The binder covers a surface of helices and loops on a DNA-directed RNA polymerase from flowering plants (Mesangiospermae), where exposed aromatic rings lie among charged side chains, many of them arginines. The target sequence may represent a single domain of the protein.

Target sequence: MSLESRKKKPFGPRLNFSAEEAVQHQLDALKYNDQPRQDYGIEVMYRFAGFDPFERSTYFGPFFDLGQFERFRRIFHHSTYRVLLGHKERKMLSSLFVEENRFKQRVWIRGSRPEEEEIFQFTMVQRVGGSWDGYWLTESLLHDGDAFAGGLAY

The starting design is a 68-residue minibinder of helices and strands: SPSHSDATVRKAMADYKLISAEEAKTVSYEFIGAKDGYELYFTEIDGDTYLFFIDKKGKIALAFEEPQ

Here is the predicted structure of the unmutated complex.
Amino acid sequence: MSLESRKKKPFGPRLNFSAEEAVQHQLDALKYNDQPRQDYGIEVMYRFAGFDPFERSTYFGPFFDLGQFERFRRIFHHSTYRVLLGHKERKMLSSLFVEENRFKQRVWIRGSRPEEEEIFQFTMVQRVGGSWDGYWLTESLLHDGDAFAGGLAY
Amino acid sequence: SPSHSDATVRKAMADYKLISAEEAKTVSYEFIGAKDGYELYFTEIDGDTYLFFIDKKGKIALAFEEPQ
């Protein structure tokens, strides 16, 4: 793998990301979920979810559990969230800083199947204090099942 | 002490695509410790520190970038 490819590929949260950039990096990773390997985008989502193997004293975080990652991965593959994996098109909808350190972004997603269209909402929180100070991490990604009904845009 | 050979660790990094296969031949890494069947290592890639867990089969299970 070239240095250029590594530098441009999303991996996880970085200190210099804005809330908006953090959302876009996660969506890019999900769009190309099979690059460079299967479920790479889900790994990126997990890194943004605020699980911290460095916390709490020893070599490993005391609560780190790779079974938790496997359960996280199953949610994406076995729910409406699968629409995000390999999505063909997206549109950034409304966004709002509800607090200085809390950002909400709605996004419309067209999946890989012709009839798949769903709306999701990211809630990003900027950590204050600790080793992750200043990083924008994902507090939640929620499916907005009624976005179409709320729009009524005929 | 680590249970995986140097060759196993380097192959794991390349297979996971943490770095290229060519970079894996020469990259520096450090064994940090072992717990619950996993071994924790760190490496520096382009000035950034990465931690990765190797399972009993010698494969990387997951990797993280250390916060600054």

All structures and binding effects described here come from computational prediction, and none from experiment. Each variant is compared with the template, the best design up to that point. Swaps always refer to the binder, and target residues are identified as such.

## Variant 1: Y16I and F53K

With Y16I and F53K, computed binding goes down sharply. In the template, Y16 on the first helix hydrogen-bonds to target R37, E43 and R47, while F53 on the third strand rests against target F64. The variant has no reliable pose, but isoleucine lacks the tyrosine hydroxyl and lysine brings charge to an aromatic contact, so either could contribute.

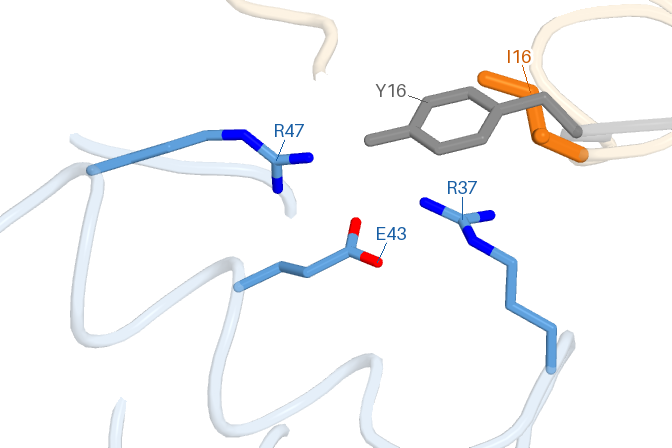
Y16I overlaid on the template's pose, with the old side chain gray, the new one orange and target R37, E43 and R47 blue. These views use one predicted model apiece and draw its polar contacts as dashes; the text follows the consensus of the predictions, so the two can differ.

## Variant 2: L51M and F53R

Pairing L51M with F53R gives a large predicted loss. These third-strand positions originally meet target F54 and F64, respectively. Their new contacts are uncertain, although arginine plausibly suits this nonpolar patch poorly.

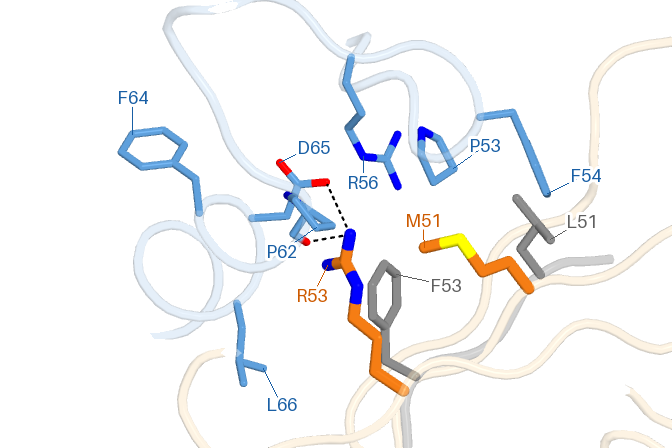
F53R and L51M near target P53, F54, F64 and L66.

## Variant 3: D46Y and P67I

The variant carrying D46Y and P67I is predicted to bind worse. Both are loop positions: D46 forms a salt bridge with target R6, and P67 nestles against target F54, S131, W132 and Y135. No dependable pose emerges, and the cost may lie in losing the charge, the rigid proline ring or both.

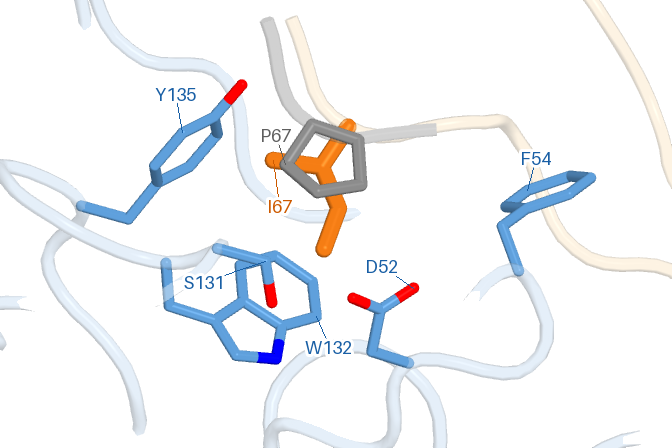
P67I beside target F54, S131, W132 and Y135.

## Variant 4: Y50W and E65H

Y50W and E65H together are predicted to diminish binding greatly. Y50 and E65 both touch target F11, and E65 also pairs with target R14. Histidine would probably forfeit that salt bridge and tryptophan may crowd the site, but the modelled complex is too uncertain to tell.

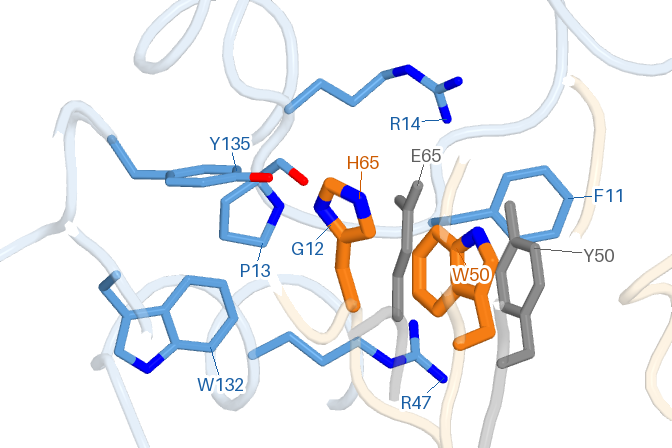
E65H and Y50W with target F11, P13 and R14 among their neighbours.

## Variant 5: F53I and L62Y

Combining F53I with L62Y makes a poorer predicted binder. F53 contacts target F64, while L62 on the fourth strand fits among target E43, Y46, L66 and F69. The variant cannot be placed with confidence. Tyrosine may be too bulky for the leucine's niche, or isoleucine a poor substitute for a flat ring.

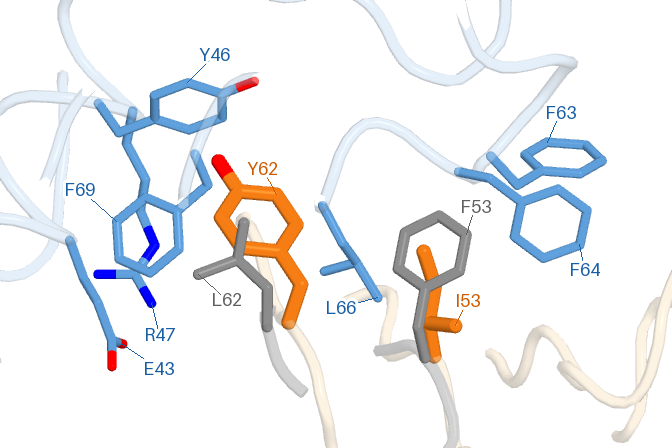
L62Y and F53I amid target E43, Y46, F64, L66 and F69.

## Variant 6: E39Q and A63Q

After the swaps E39Q and A63Q, computed binding falls steeply. E39 has no persistent target partner, whereas the backbone of A63 hydrogen-bonds to target R47. A longer side chain might obstruct that close approach, though there is no trustworthy pose to confirm it.

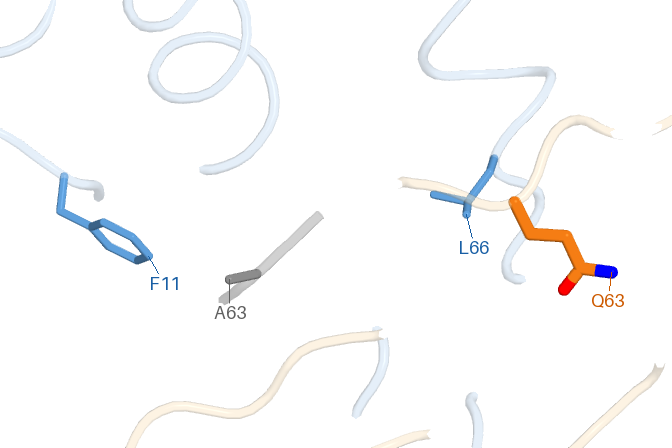
A63Q superimposed on the template's pose, with target F11 and L66.

## Variant 7: Y16D and I19R

Y16D with I19R is predicted to bind far worse. Loop residue I19 makes no lasting contact, but Y16 engages target R37, E43 and R47. Aspartate is probably too short to maintain that network and could repel target E43. The new arrangement is unresolved, so a cost from R19 remains possible.

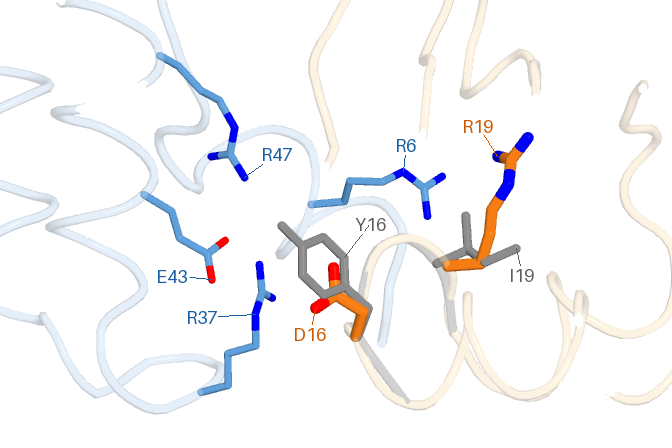
Y16D and I19R laid over the template's pose, alongside target R6, R37, E43 and R47.

## Variant 8: I19H and E66K

I19H and E66K yield a predicted gain. H19 grazes target R6, where isoleucine had no steady contact, and K66 lies against target F54 as glutamate did. Lysine may suit the face of an aromatic ring better, but the contacts change too little to explain the result. This variant becomes the template.

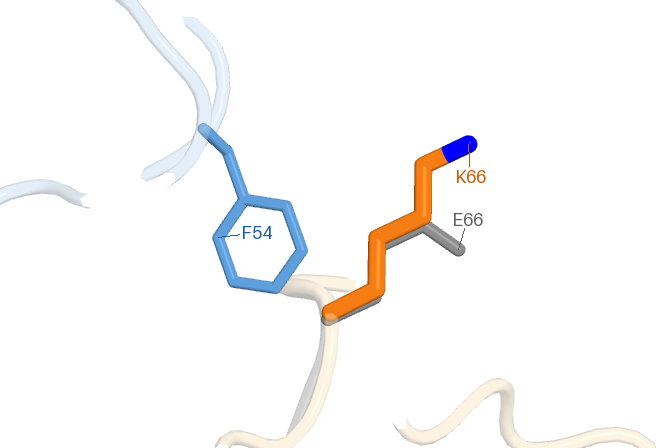
E66K next to target F54.

## Variant 9: S20Y and L40V

Introducing S20Y and L40V brings a large predicted loss. Loop residue S20 only brushes target M1, and L40 on the second strand has no stable contact in this template. The variant's placement is uncertain, and these sparse contacts do not account for the outcome.

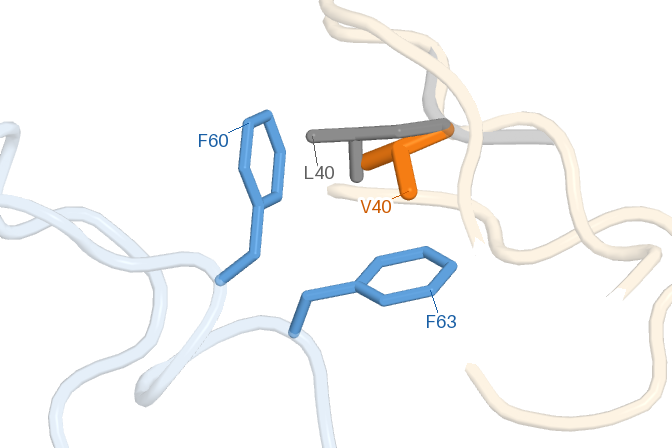
L40V in the vicinity of target F60 and F63.

## Variant 10: F53I and F64R

With F53I and F64R, computed binding drops markedly. In the template, F53 meets target F63 and F64, and the binder's own F64 lies against target Y46, R47, P53, F54 and F64. No convincing pose is found. Removing both rings likely strips much of the nonpolar interface, and arginine may also repel target R47.

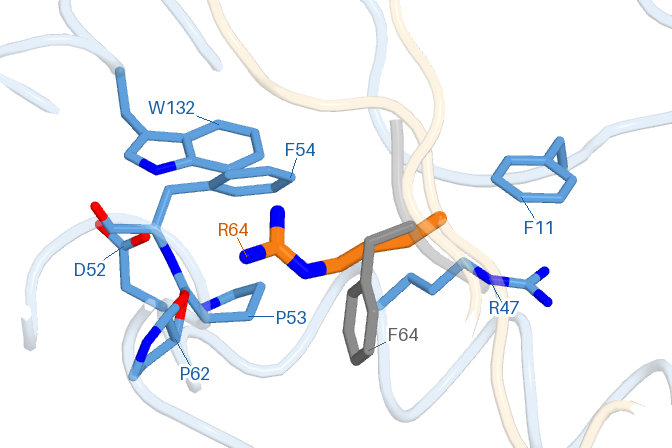
F64R placed on the template's pose, near target R47, P53 and F54.

## Variant 11: T43V and F64L

T43V and F64L make a much poorer predicted binder. T43 has no regular contact with the target, so suspicion falls on the well-surrounded binder F64. Hydrophobicity without a ring may be insufficient there, although the paired swap and an unreliable pose leave this open.

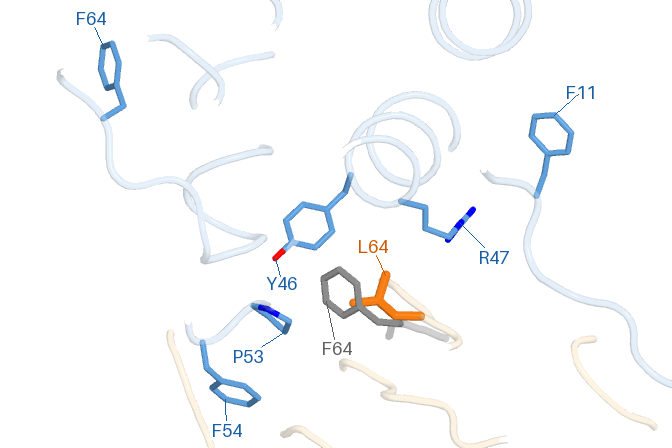
F64L surrounded by target Y46, R47, P53 and F54.

## Variant 12: G33A and L51A

G33A and L51A are predicted to boost binding. A51 retains the leucine's contacts with target P53 and F54, and position 33 still has no steady partner. Elsewhere, I45 now reaches target L3, F53 reaches target P53, and binder F64 reaches target F51. The smaller residue at 51 may let the sheet settle closer, or alanine at 33 may stiffen the first strand. Both swaps are carried forward.

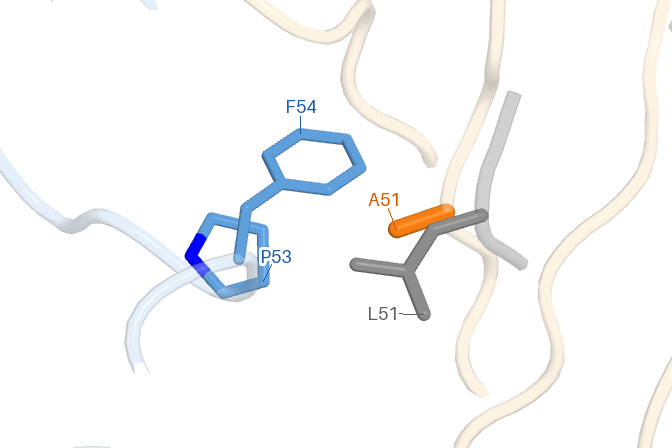
L51A facing target P53 and F54.

## Variant 13: K35E and A51R

The combination of K35E and A51R is predicted to bind much worse. K35 only skims target F60, G61 and F64, while A51 sits against target P53 and F54. A long, charged arginine probably fits that site badly, but the new contacts cannot be established.

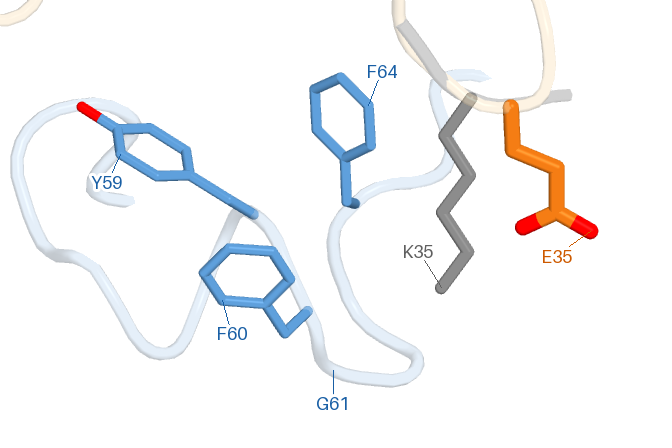
K35E mapped onto the template's pose, with target Y59, F60, G61 and F64.

## Variant 14: H19I and T26N

With H19I and T26N, computed binding goes up. The restored I19 lightly touches target R6, and position 26 on the second helix has no consistent contact before or after. Nearby, K17 gains contact with target S2 and a backbone-to-backbone hydrogen bond with target L3, while L18 meets target F11. The benefit may therefore be indirect, through better seating of this loop. The template takes on both swaps.

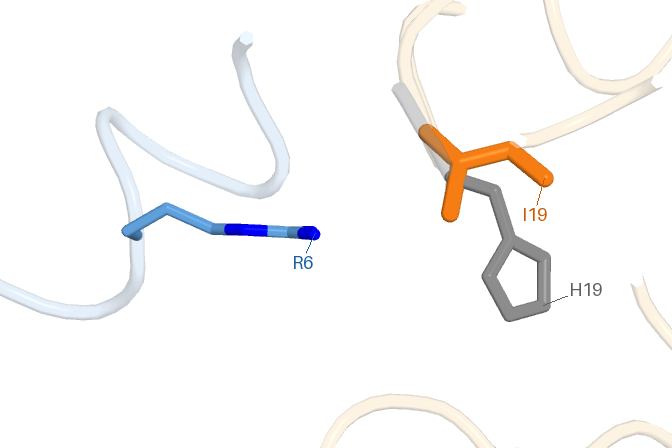
H19I close to target R6.

## Variant 15: K35L and F53R

K35L and F53R are predicted to diminish binding severely. L35 gives up the lysine's hydrogen bond to the backbone of target G61 and its contact with target F64. F53 was enclosed by target F51, P53, F64 and L66, whereas R53 scarcely reaches target D65 and L66, consistent with a site that disfavors charge. K17 also loses its hold on target S2 and L3, and a new salt bridge from D48 to target R14 evidently does not compensate.

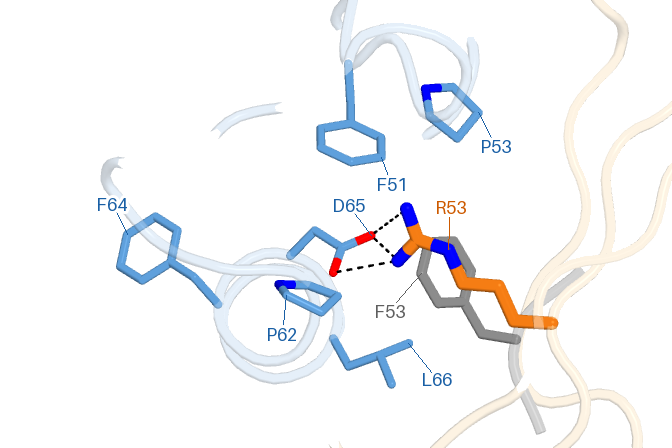
F53R among target F51, P53, F64, D65 and L66.

## Variant 16: K17E and A33G

Swapping in K17E and A33G produces a predicted loss. E17 leaves target S2 and L3 for a faint touch on target P36, and G33 exchanges the alanine's contact with target Y59 for a marginal one with target F60. I45 and Y50 also part from target L3, and D48 from target K7, suggesting a looser grip on the target's N-terminal segment.

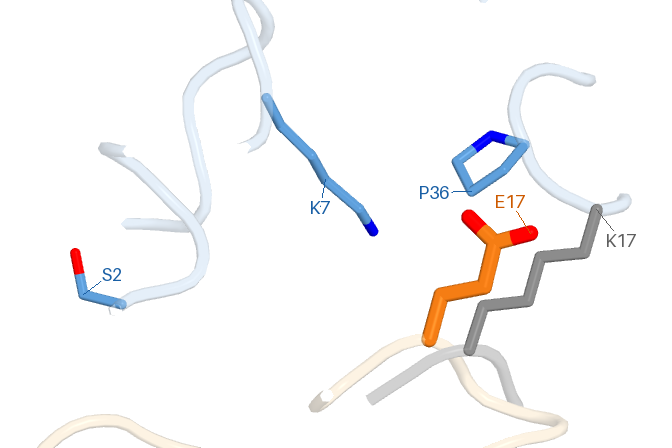
K17E shown with target S2, K7 and P36.

## Variant 17: F53L and L62M

F53L with L62M is a far poorer predicted binder. M62 keeps the contacts with target E43, Y46 and F69. L53 touches target F63 and F64 but loses target F51, P53 and L66, and K17 and L18 lose their N-terminal target partners. This pattern points toward the missing ring, although neither swap is tested alone.

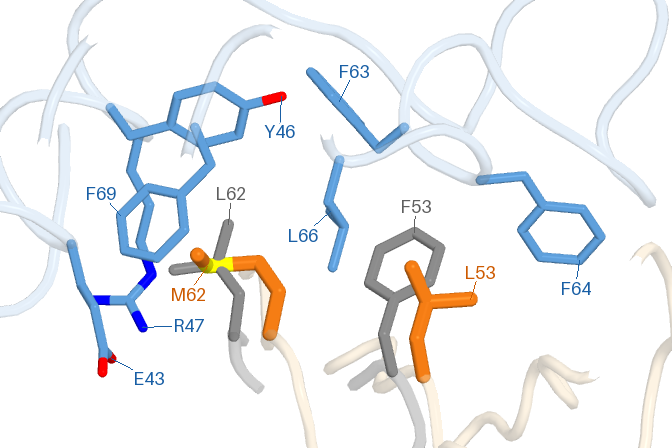
L62M and F53L beside target E43, Y46, F63, F64 and F69.

## Variant 18: S1G and I54V

S1G and I54V leave computed binding essentially unchanged. Neither the binder's first residue nor position 54 on the third strand engages the target steadily in either form. The template is retained.

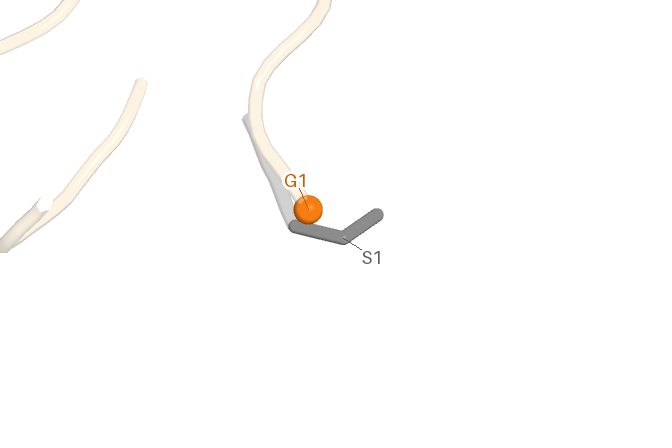
S1G, with no target residue near enough to draw.

## Variant 19: Y16E and A63W

Y16E and A63W lead to a large predicted loss. E16 forms a salt bridge with target R37 but lacks the tyrosine's hydrogen bonds to target E43 and R47. W63 preserves the contact with target F11 and the backbone bond to target R47. However, the binder shifts, separating K17 from target S2 and L3, and I32 from target Y59. Either the broken polar network or the tryptophan's bulk could be responsible.

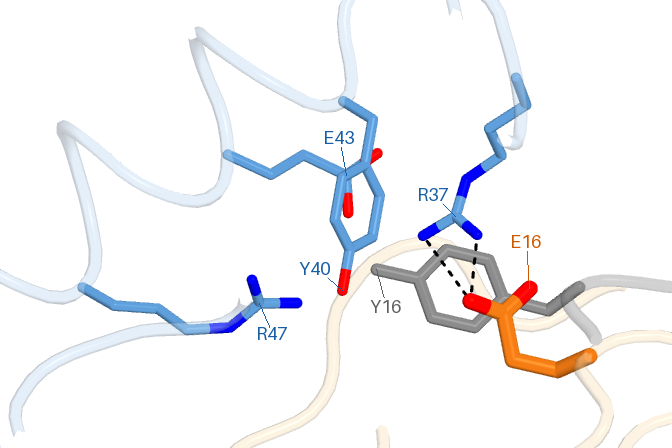
Y16E near target R37, Y40, E43 and R47.

## The resulting design

The best design is variant 14, which is predicted to bind far better than the start and differs from it by T26N, G33A, L51A and E66K.

Final sequence: SPSHSDATVRKAMADYKLISAEEAKNVSYEFIAAKDGYELYFTEIDGDTYAFFIDKKGKIALAFEKPQ

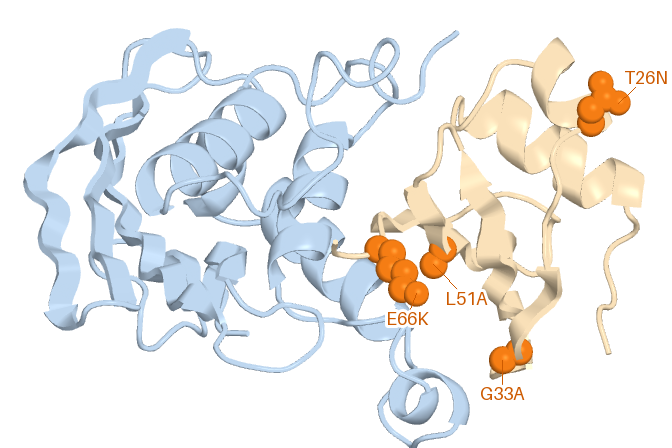
The final complex, with the target pale blue, the binder pale orange and side chains that differ from the start as orange spheres.

The predictions favor a nonpolar sheet face with phenylalanines at binder positions 53 and 64, both meeting target F51 and P53. Beside them, they favor leucine at 62 against target Y46 and F69, and small alanines at 51 and 63. Tyrosine at 16 supplies both reach and hydrogen bonding toward target R37, E43 and R47.

At the rim, the preferred design sets acidic E23 and D46 against target R6, D48 against target K7, and E65 against target R14. The backbone of K17 holds target L3, Y50 covers target F11, K35 bonds to target G61, and P67 rests on target W132 and Y135.

Because every variant carries two swaps, preferences at single positions remain inferences. Taken together, the predictions argue against replacing the rings at 16, 53 or 64, even with aliphatic side chains, against positive charge on the central nonpolar patch, and against bulky residues at 51 or 63.